# Side-chain changes in a nanobody against a Natrinema putative transcriptional regulator

The target was a putative transcriptional regulator from Natrinema.

Target sequence: MGNKWDPVVIYRLLEHGSLRFSDLRKSTSGISSKSLSKSLKTLEENHLIERTVVSERPHHVTYRLTDHGEAIEPVIRAMEDWGDEYLCSMIKETKRGQEPTERDP

Starting nanobody, numbered sequentially along the chain: EVQLVESGGGVVQPGGSLRLSCAASGFSISDNRMYWYRQAAGIERELIAAISDTGRARYVDSVKGRFTISRDNSENTMYLQMNSLRAEDTGLYYCARAEGGGFLFPGAGGLISWGQGTLVTVSS

Computed backbone of the complex, before any changes:
């Protein structure tokens, strides 16, 4: 995986099967259209996803994992498990009952 | 304002059951990976279970087969069904939500919300 967003795109396609560009952008907080396009191009060039034109009128394009792309699932699930433990560490280090949602600058 | 309110805790004998609730407001649970944690006296907080935004559940080994995480999106509420309770399950149970950081670094930048917890006591 060459781009930082590649694992996130694969994760969303694992969870949802087939998605449009707009669905991927909406479900992936913080990603720009440029970064998403770059990630999709790279993944397609490496045969991990396929792009399908469902219709031209209206224009409808979807993305889905190939069989090779789906084979990455164990790696993605290990990352997800690590993330759950990361959050657990952060909660252990902060006081319970912290009030409003905090945002990073 | 984001709030998480846990309920359903209480005193139960070993082998008994409890159902915990986590009522959420200020955000949609269907858009978030949600978590249950517990903390016993003198012990670090530990992850119990997680449920993804698509409903996929994960459990730590110590509770597999006994606990079930679920959610009701129409009520914006997550649940933890606890069966075959043991003394070592005694502790403060709380739910948590992390926004931001993606699935790799959930809650990075301090985007973490959790509640006050509900106490579960398993004693004979």
């Amino acid at each position: 995986m060459g781009n930082k967003w590649d694992p996130v795109v694969i994760y969303r396609l694992l969870e949802h099967g087939s998605l449009r560009f707009s669905d991927l952008r909406k479900s992936t907080s913080g990603i720009s259209s440029k970064s998403l396009s770059k990630s999709l191009k790279t993944l397609e060039e490496n045969h991990l996803i396929e792009r399908t034109v469902v219709s031209e009128r209206p224009h409808h394009v979807t993305y889905r994992l190939t069989d090779h792309g789906e084979a990455i699932e164990p790696v993605i699930r290990a990352m997800e498990d690590w993330g759950d433990e990361y959050l657990c560490s952060m909660i252990k280090e902060t006081k319970r009952g912290q009030e409003p949602t905090e945002r990073d600058p | 304002e984001v709030q998480l309110v846990e309920s359903g805790g209480g005193v139960v004998q070993p082998g008994g059951s409890l159902r915990l609730s986590c009522a959420a407001s200020g955000f949609s649970i269907s858009d978030n990976r949600m978590y249950w944690y517990r903390q016993a006296a003198g012990i670090e907080r530990e992850l119990i279970a997680a449920i993804s935004d698509t409903g996929r559940a994960r459990y730590v080994d110590s509770v597999k087969g006994r606990f079930t995480i679920s959610r009701d999106n129409s009520e914006n509420t997550m649940y933890l069904q606890m069966n075959s309770l043991r003394a070592e399950d005694t502790g403060l149970y709380y739910c948590a939500r992390a926004e931001g950081g993606g699935f790799l670094f959930p809650g990075a930048g301090g985007l973490i919300s959790w509640g006050q917890g509900t106490l579960v006591t398993v004693s004979s």

Every structure and effect described here came from computational prediction, and none was measured.

## Step 1: Tyr35Phe

The binder's Tyr35, in CDR1, hydrogen-bonded to target Asp84 and lay against Asp84 and Leu87. Replacing it with phenylalanine was predicted to diminish binding, and the variant could not be placed reliably on the target. Phenylalanine keeps the ring but lacks the hydroxyl, so the lost hydrogen bond was the likely cost.

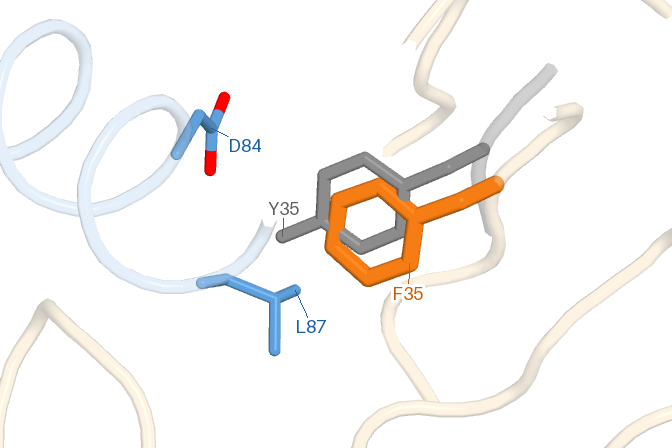
Tyr35Phe beside target Asp84 and Leu87, with the old side chain gray, the new one orange and target residues blue. Here and below, any dashes link polar atoms that lie close in one sampled model; some don't hold up in repeat predictions, and the text doesn't count them.

## Step 2: Tyr35Phe and Leu111Val

The same change was paired with a shortening of CDR3 Leu111, which only grazed target Arg103. This variant was predicted to bind far worse than the starting design, and its position was uncertain. The larger setback suggested that valine added a penalty of its own.

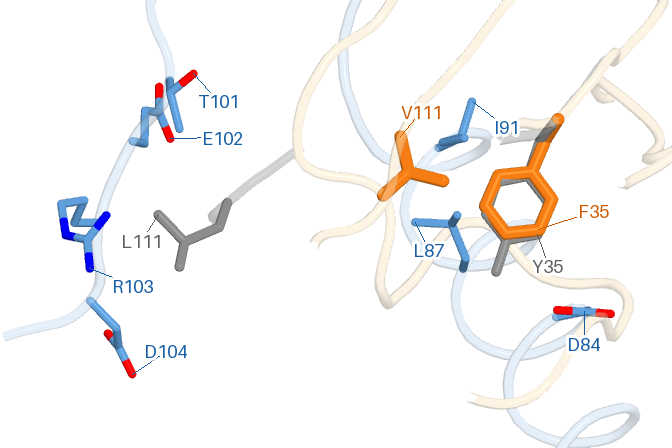
Tyr35Phe and Leu111Val, overlaid on the earlier pose, with target Asp84, Leu87, Ile91 and Arg103.

## Step 3: Asp53Lys

In CDR2, Asp53 formed a salt bridge with target Arg12 but also sat near the like-charged Glu15. Reversing its charge was predicted to impair binding severely. No dependable pose emerged. Losing the bridge and facing Arg12 with another positive charge probably outweighed any attraction to Glu15.

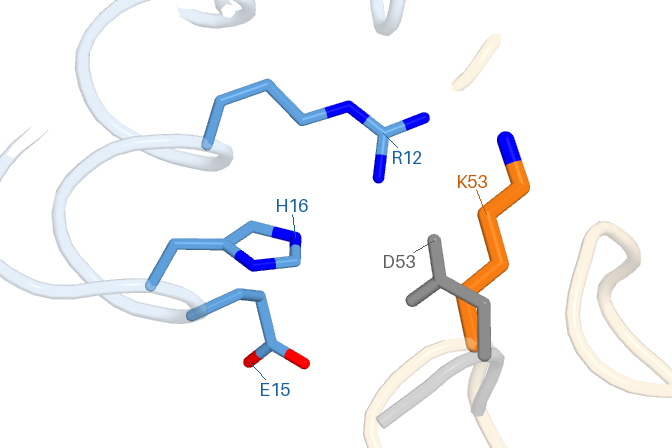
Asp53Lys, overlaid on the earlier pose, with target Arg12, Glu15 and His16.

## Step 4: Arg56Tyr and Pro106Gly

Arg56 in CDR2 made salt bridges to target Glu15 and Glu80 while resting against the like-charged Arg77. Pro106 in CDR3 touched target Gly83. The double variant was predicted to bind much more weakly, with no clear placement. Tyrosine cannot form salt bridges, and glycine may have loosened the loop, but this step could not separate those effects.

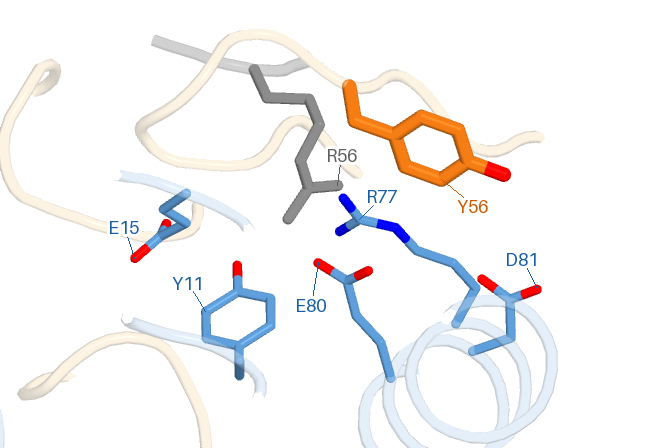
Arg56Tyr among target Tyr11, Glu15, Arg77, Glu80 and Asp81.

## Step 5: Thr54Ala and Phe105Tyr

Thr54 in CDR2 hydrogen-bonded to target Glu15 and also touched His16, while Phe105 in CDR3 leaned on target Trp82 and Tyr86. Together, the changes were predicted to diminish binding sharply, leaving the pose unresolved. Either removing a bonding hydroxyl at position 54 or adding one to an aromatic contact at 105 could have been responsible.

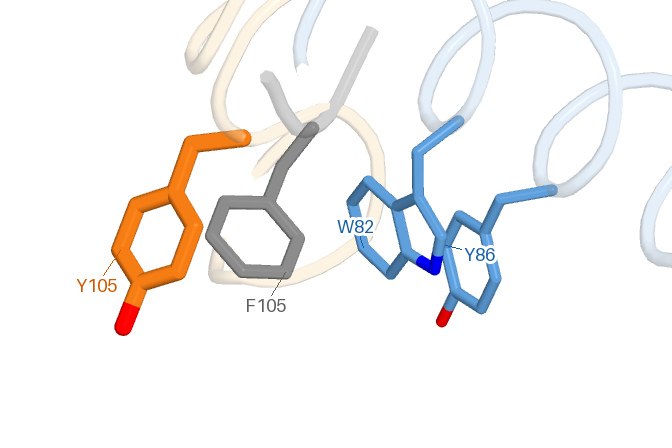
Phe105Tyr next to target Trp82 and Tyr86.

## Step 6: Leu111Val

The binder's Leu111, with its glancing contact to target Arg103, was now changed alone. Binding was predicted to be far worse, and no trustworthy pose was obtained. So faint a contact did not explain the result, although a branch closer to the backbone may have disturbed the shape of CDR3.

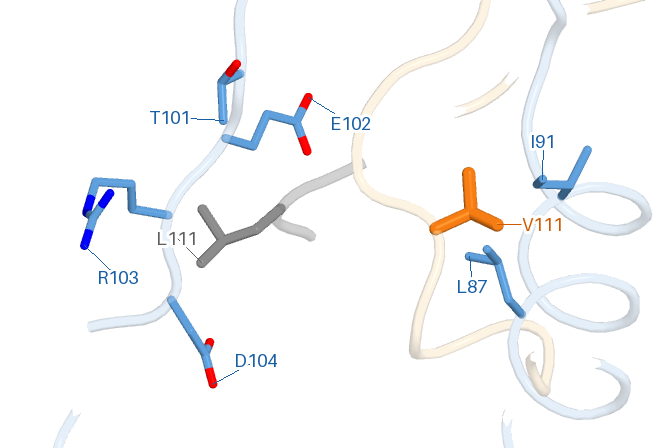
Leu111Val, overlaid on the earlier pose, with target Leu87, Ile91 and Thr101 through Asp104.

## Step 7: Phe103Ser and Leu104Trp

In CDR3, Phe103 nestled among target Pro7, Val8, Tyr11, Ile76, Met79 and Glu80, and neighboring Leu104 met target Met79 and Trp82. This pair of changes was predicted to impair binding greatly, and the new contacts could not be assigned. A small polar residue followed by a very bulky one may have fitted this largely nonpolar patch poorly. The starting design remained the current lead.

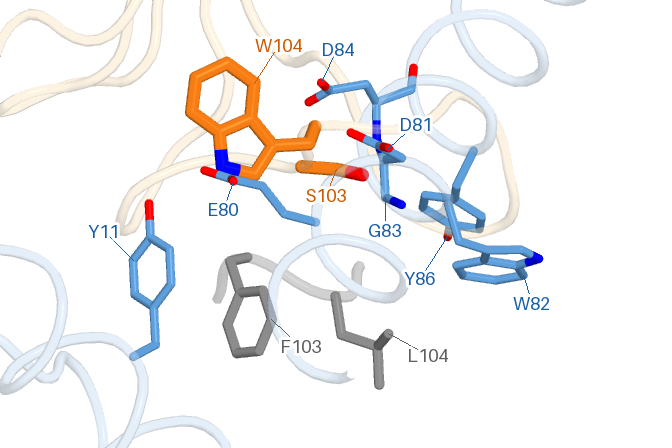
Phe103Ser and Leu104Trp, overlaid on the earlier pose, with target Tyr11, Glu80, Trp82 and Tyr86.

## Step 8: Arg58Lys and Phe103Gly

Arg58 in CDR2 formed salt bridges with target Asp81, Asp84 and Glu85. It became lysine, while the binder's Phe103 lost the ring that occupied the patch around target Tyr11 and Met79. The variant was predicted to bind better and became the current lead.

The binder shifted, with Lys58 still bridging to target Asp81 and Asp84 and Gly103 only brushing target Tyr11 and Arg12. Its Leu104 left target Trp82 and picked up Pro7, Val8 and Tyr11, while its Phe105 lost contact with target Tyr86. Leucine apparently took over part of the ring's role, though neither change could be credited alone.

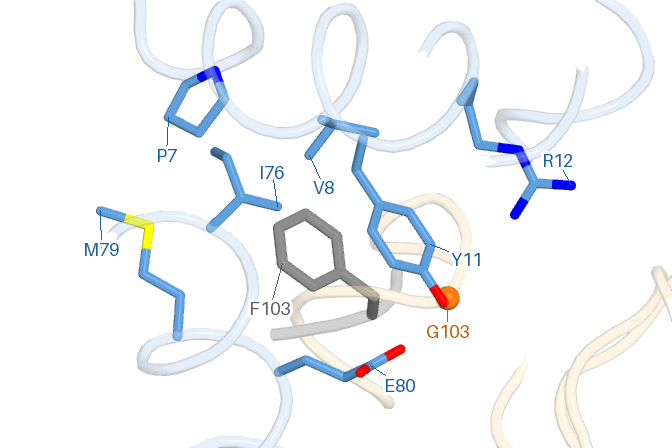
Phe103Gly amid target Pro7, Val8, Tyr11, Arg12, Ile76, Met79 and Glu80.

## Step 9: Lys58Arg and Gly110Asn

In the current lead, Lys58 paired with target Asp81 and Asp84, and the backbone of CDR3 Gly110 hydrogen-bonded to target Thr101. Changing both was predicted to make the nanobody bind far more weakly.

Arg58 recovered its earlier salt bridges, but the pose moved and Asn110 held no stable contact. Binder Tyr37, Asp53 and Leu104 also lost contacts with target Leu87, His16 and Pro7, respectively. Glycine may have allowed a backbone shape that asparagine disfavored, although the return to arginine could also have contributed.

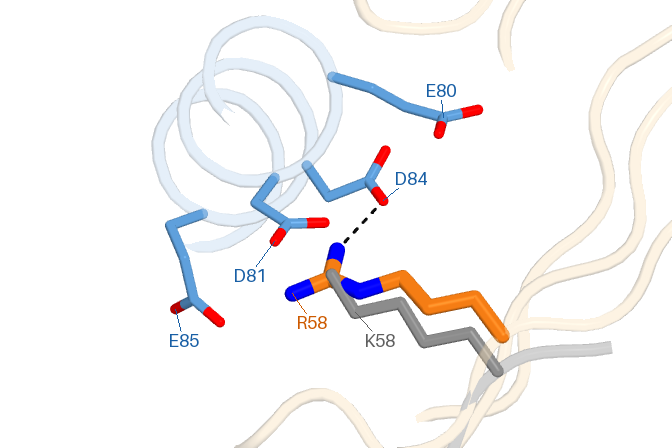
Lys58Arg facing target Glu80, Asp81, Asp84 and Glu85.

## Step 10: Arg56Val

The binder's Arg56 still linked target Glu15 and Glu80, close to Arg77. Valine here was predicted to diminish binding greatly, and the complex had no reliable arrangement. A short, neutral side chain would remove any repulsion from Arg77, but the salt bridges apparently mattered much more.

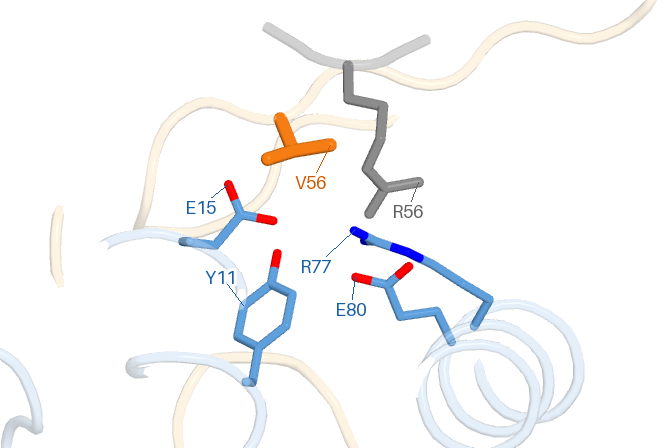
Arg56Val with target Tyr11, Glu15, Arg77 and Glu80.

## Step 11: Arg56Leu and Gly103Gln

Leucine replaced the same bridging arginine, and glutamine replaced binder Gly103, which scarcely reached target Tyr11 and Arg12. The result was predicted to bind much worse, with its placement in doubt. Loss of the charge at position 56 again offered a likely reason, leaving glutamine's effect unknown.

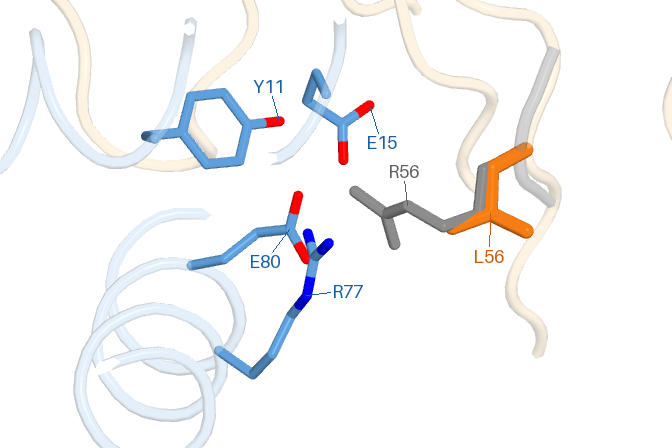
Arg56Leu, overlaid on the earlier pose, with target Tyr11, Glu15, Arg77 and Glu80.

## Step 12: Asp31Tyr

Asp31 in CDR1 had no lasting contact with the target. Tyrosine at this position was predicted to boost binding, and it joined Lys58 and Gly103 in the current lead.

Tyr31 settled against target Lys26 and Ser27, and its backbone hydrogen-bonded to target Arg12, as did that of binder Gly100. The binder's Pro106 moved from target Gly83 to Trp82. The large ring probably helped by reaching surface that aspartate had left unused, since aromatic rings can lie along the hydrocarbon part of a lysine.

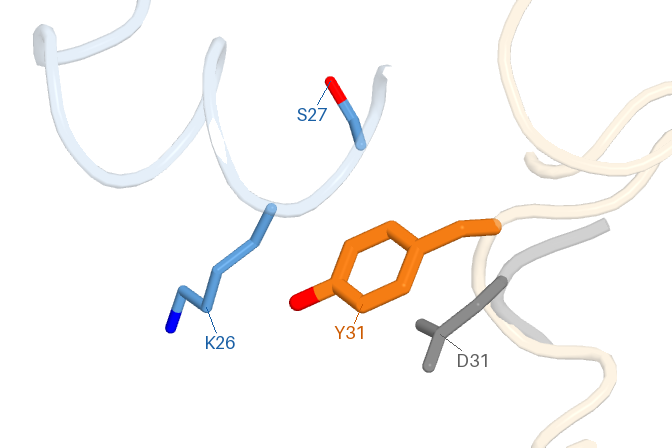
Asp31Tyr beside target Lys26 and Ser27.

## Step 13: Ala50Ile and Gly107Leu

Ala50 in CDR2 lightly touched target Asp84, and the backbone of CDR3 Gly107 hydrogen-bonded to target Lys4. Enlarging both was predicted to impair binding.

Ile50 pressed against target Asp84, and Leu107 exchanged the Lys4 bond for contact with target Met79 and Trp82. The binder repositioned and gained some contacts elsewhere, but its framework residues Tyr37 and Arg45 lost hydrogen bonds to the target backbone at Asp84 and Cys88. The added packing seemingly did not repay those losses.

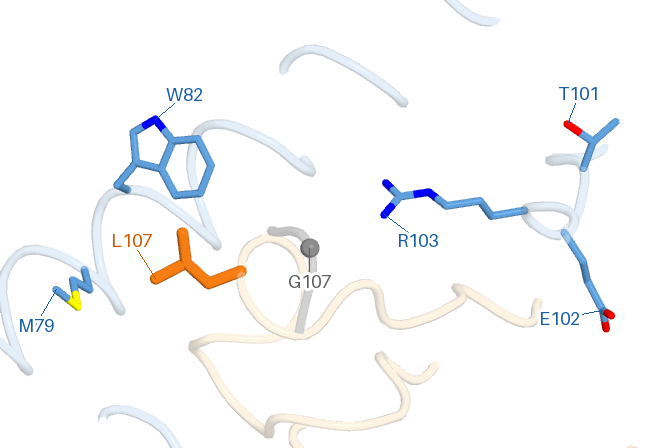
Gly107Leu with target Met79, Trp82 and Thr101 through Arg103.

## Step 14: Arg56Tyr

Tyrosine was now tried alone in place of binder Arg56, the partner of target Glu15 and Glu80. The variant was predicted to bind far more weakly than the current lead and had no convincing pose. Like valine, tyrosine lacks a positive charge, which suggested that bulk could not substitute for the salt bridges.

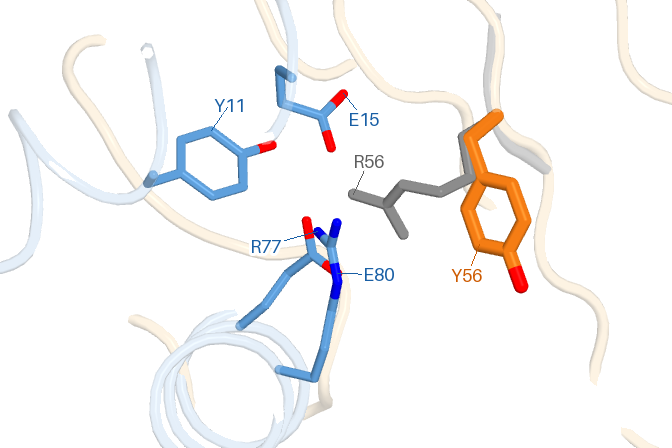
Arg56Tyr, overlaid on the earlier pose, with target Tyr11, Glu15, Arg77 and Glu80.

## Step 15: Ala108Met and Gly109Thr

In CDR3, Ala108 rested on target Trp5, and the Gly109 backbone hydrogen-bonded to target Thr101. The two changes were predicted to diminish binding.

In an altered pose, Met108 met target Lys4, while Thr109 took over the Trp5 contact and gave up the bond to Thr101. Binder Arg45 also lost its hydrogen bonds to the target backbone at Cys88 and Ile91. Extra bulk in this loop may have displaced the framework.

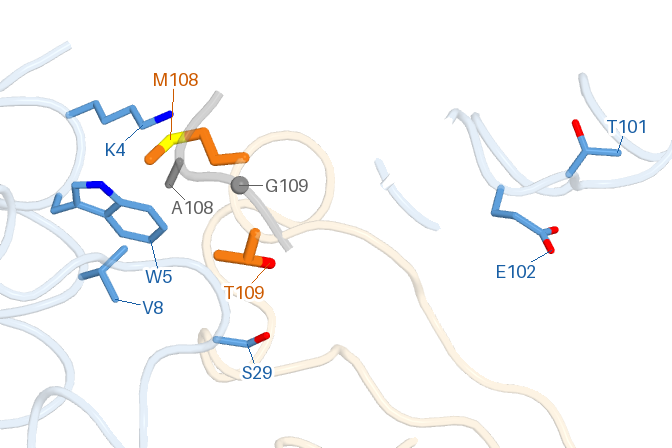
Ala108Met and Gly109Thr with target Lys4, Trp5, Val8 and Thr101.

## Step 16: Gly103Phe and Leu104Ile

In the current lead, Gly103 only skimmed target Gly83, Asp84 and Leu87, while Leu104 contacted target Val8, Tyr11, Met79 and Glu80. Restoring phenylalanine alongside a new isoleucine was predicted to improve binding, and both were kept.

Phe103 now lay against target Tyr11, while Ile104 retained leucine's partners and added Pro7. Binder Phe105 traded target Met79 for Lys4, and binder Tyr35 and Tyr37 lost their respective contact with Leu87 and backbone bond to Asp84. The two new side chains may have covered the nonpolar patch better together, but their separate effects were not tested.

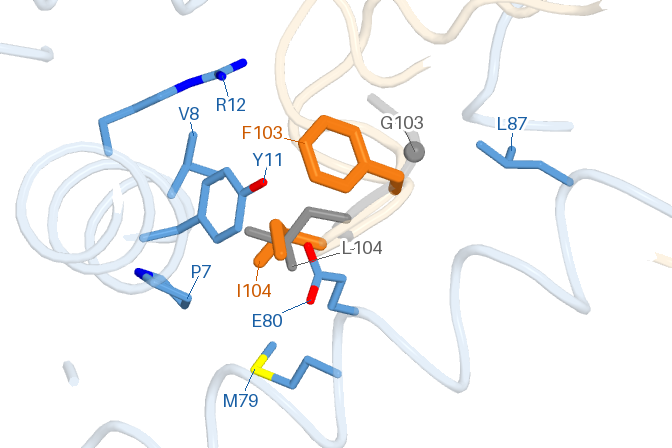
Gly103Phe and Leu104Ile among target Pro7, Val8, Tyr11, Met79 and Glu80.

## The resulting design

The best design overall came from step 16 and was predicted to bind far more tightly than the starting nanobody. It carried Asp31Tyr, Arg58Lys and Leu104Ile, with position 103 back at phenylalanine.

Final sequence: EVQLVESGGGVVQPGGSLRLSCAASGFSISYNRMYWYRQAAGIERELIAAISDTGRAKYVDSVKGRFTISRDNSENTMYLQMNSLRAEDTGLYYCARAEGGGFIFPGAGGLISWGQGTLVTVSS

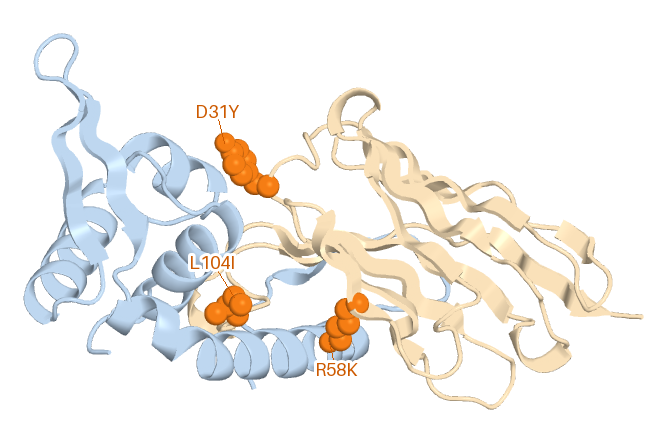
The whole final complex, with the target pale blue, the binder pale orange and the side chains that differ from the start as orange spheres.

## What the predictions favored

The predictions favored matching the charges on the target's helices. Binder Arg56 paired with Glu15 and Glu80, Arg33 with Glu80 and Asp84, Lys58 with Asp81 and Asp84, and Asp53 with Arg12. Hydroxyl-bearing side chains complemented these, with binder Tyr35 bonding to target Asp84, and Ser52 and Thr54 to Glu15.

They also favored a tyrosine at binder position 31 against target Lys26 and Ser27, and hydrophobic side chains at 103 and 104 over the patch around target Tyr11 and Met79. Framework Tyr37, Arg45 and Trp114 gathered around target Ile91, although they were never varied.

Changes to avoid in the binder, by these predictions, were neutral replacements for Arg56, lysine at 53, loss of the Tyr35 hydroxyl and valine at 111. Small residues also appeared preferable from 107 to 110, where the backbone itself bonded to the target, though all the evidence for that stretch came from paired changes.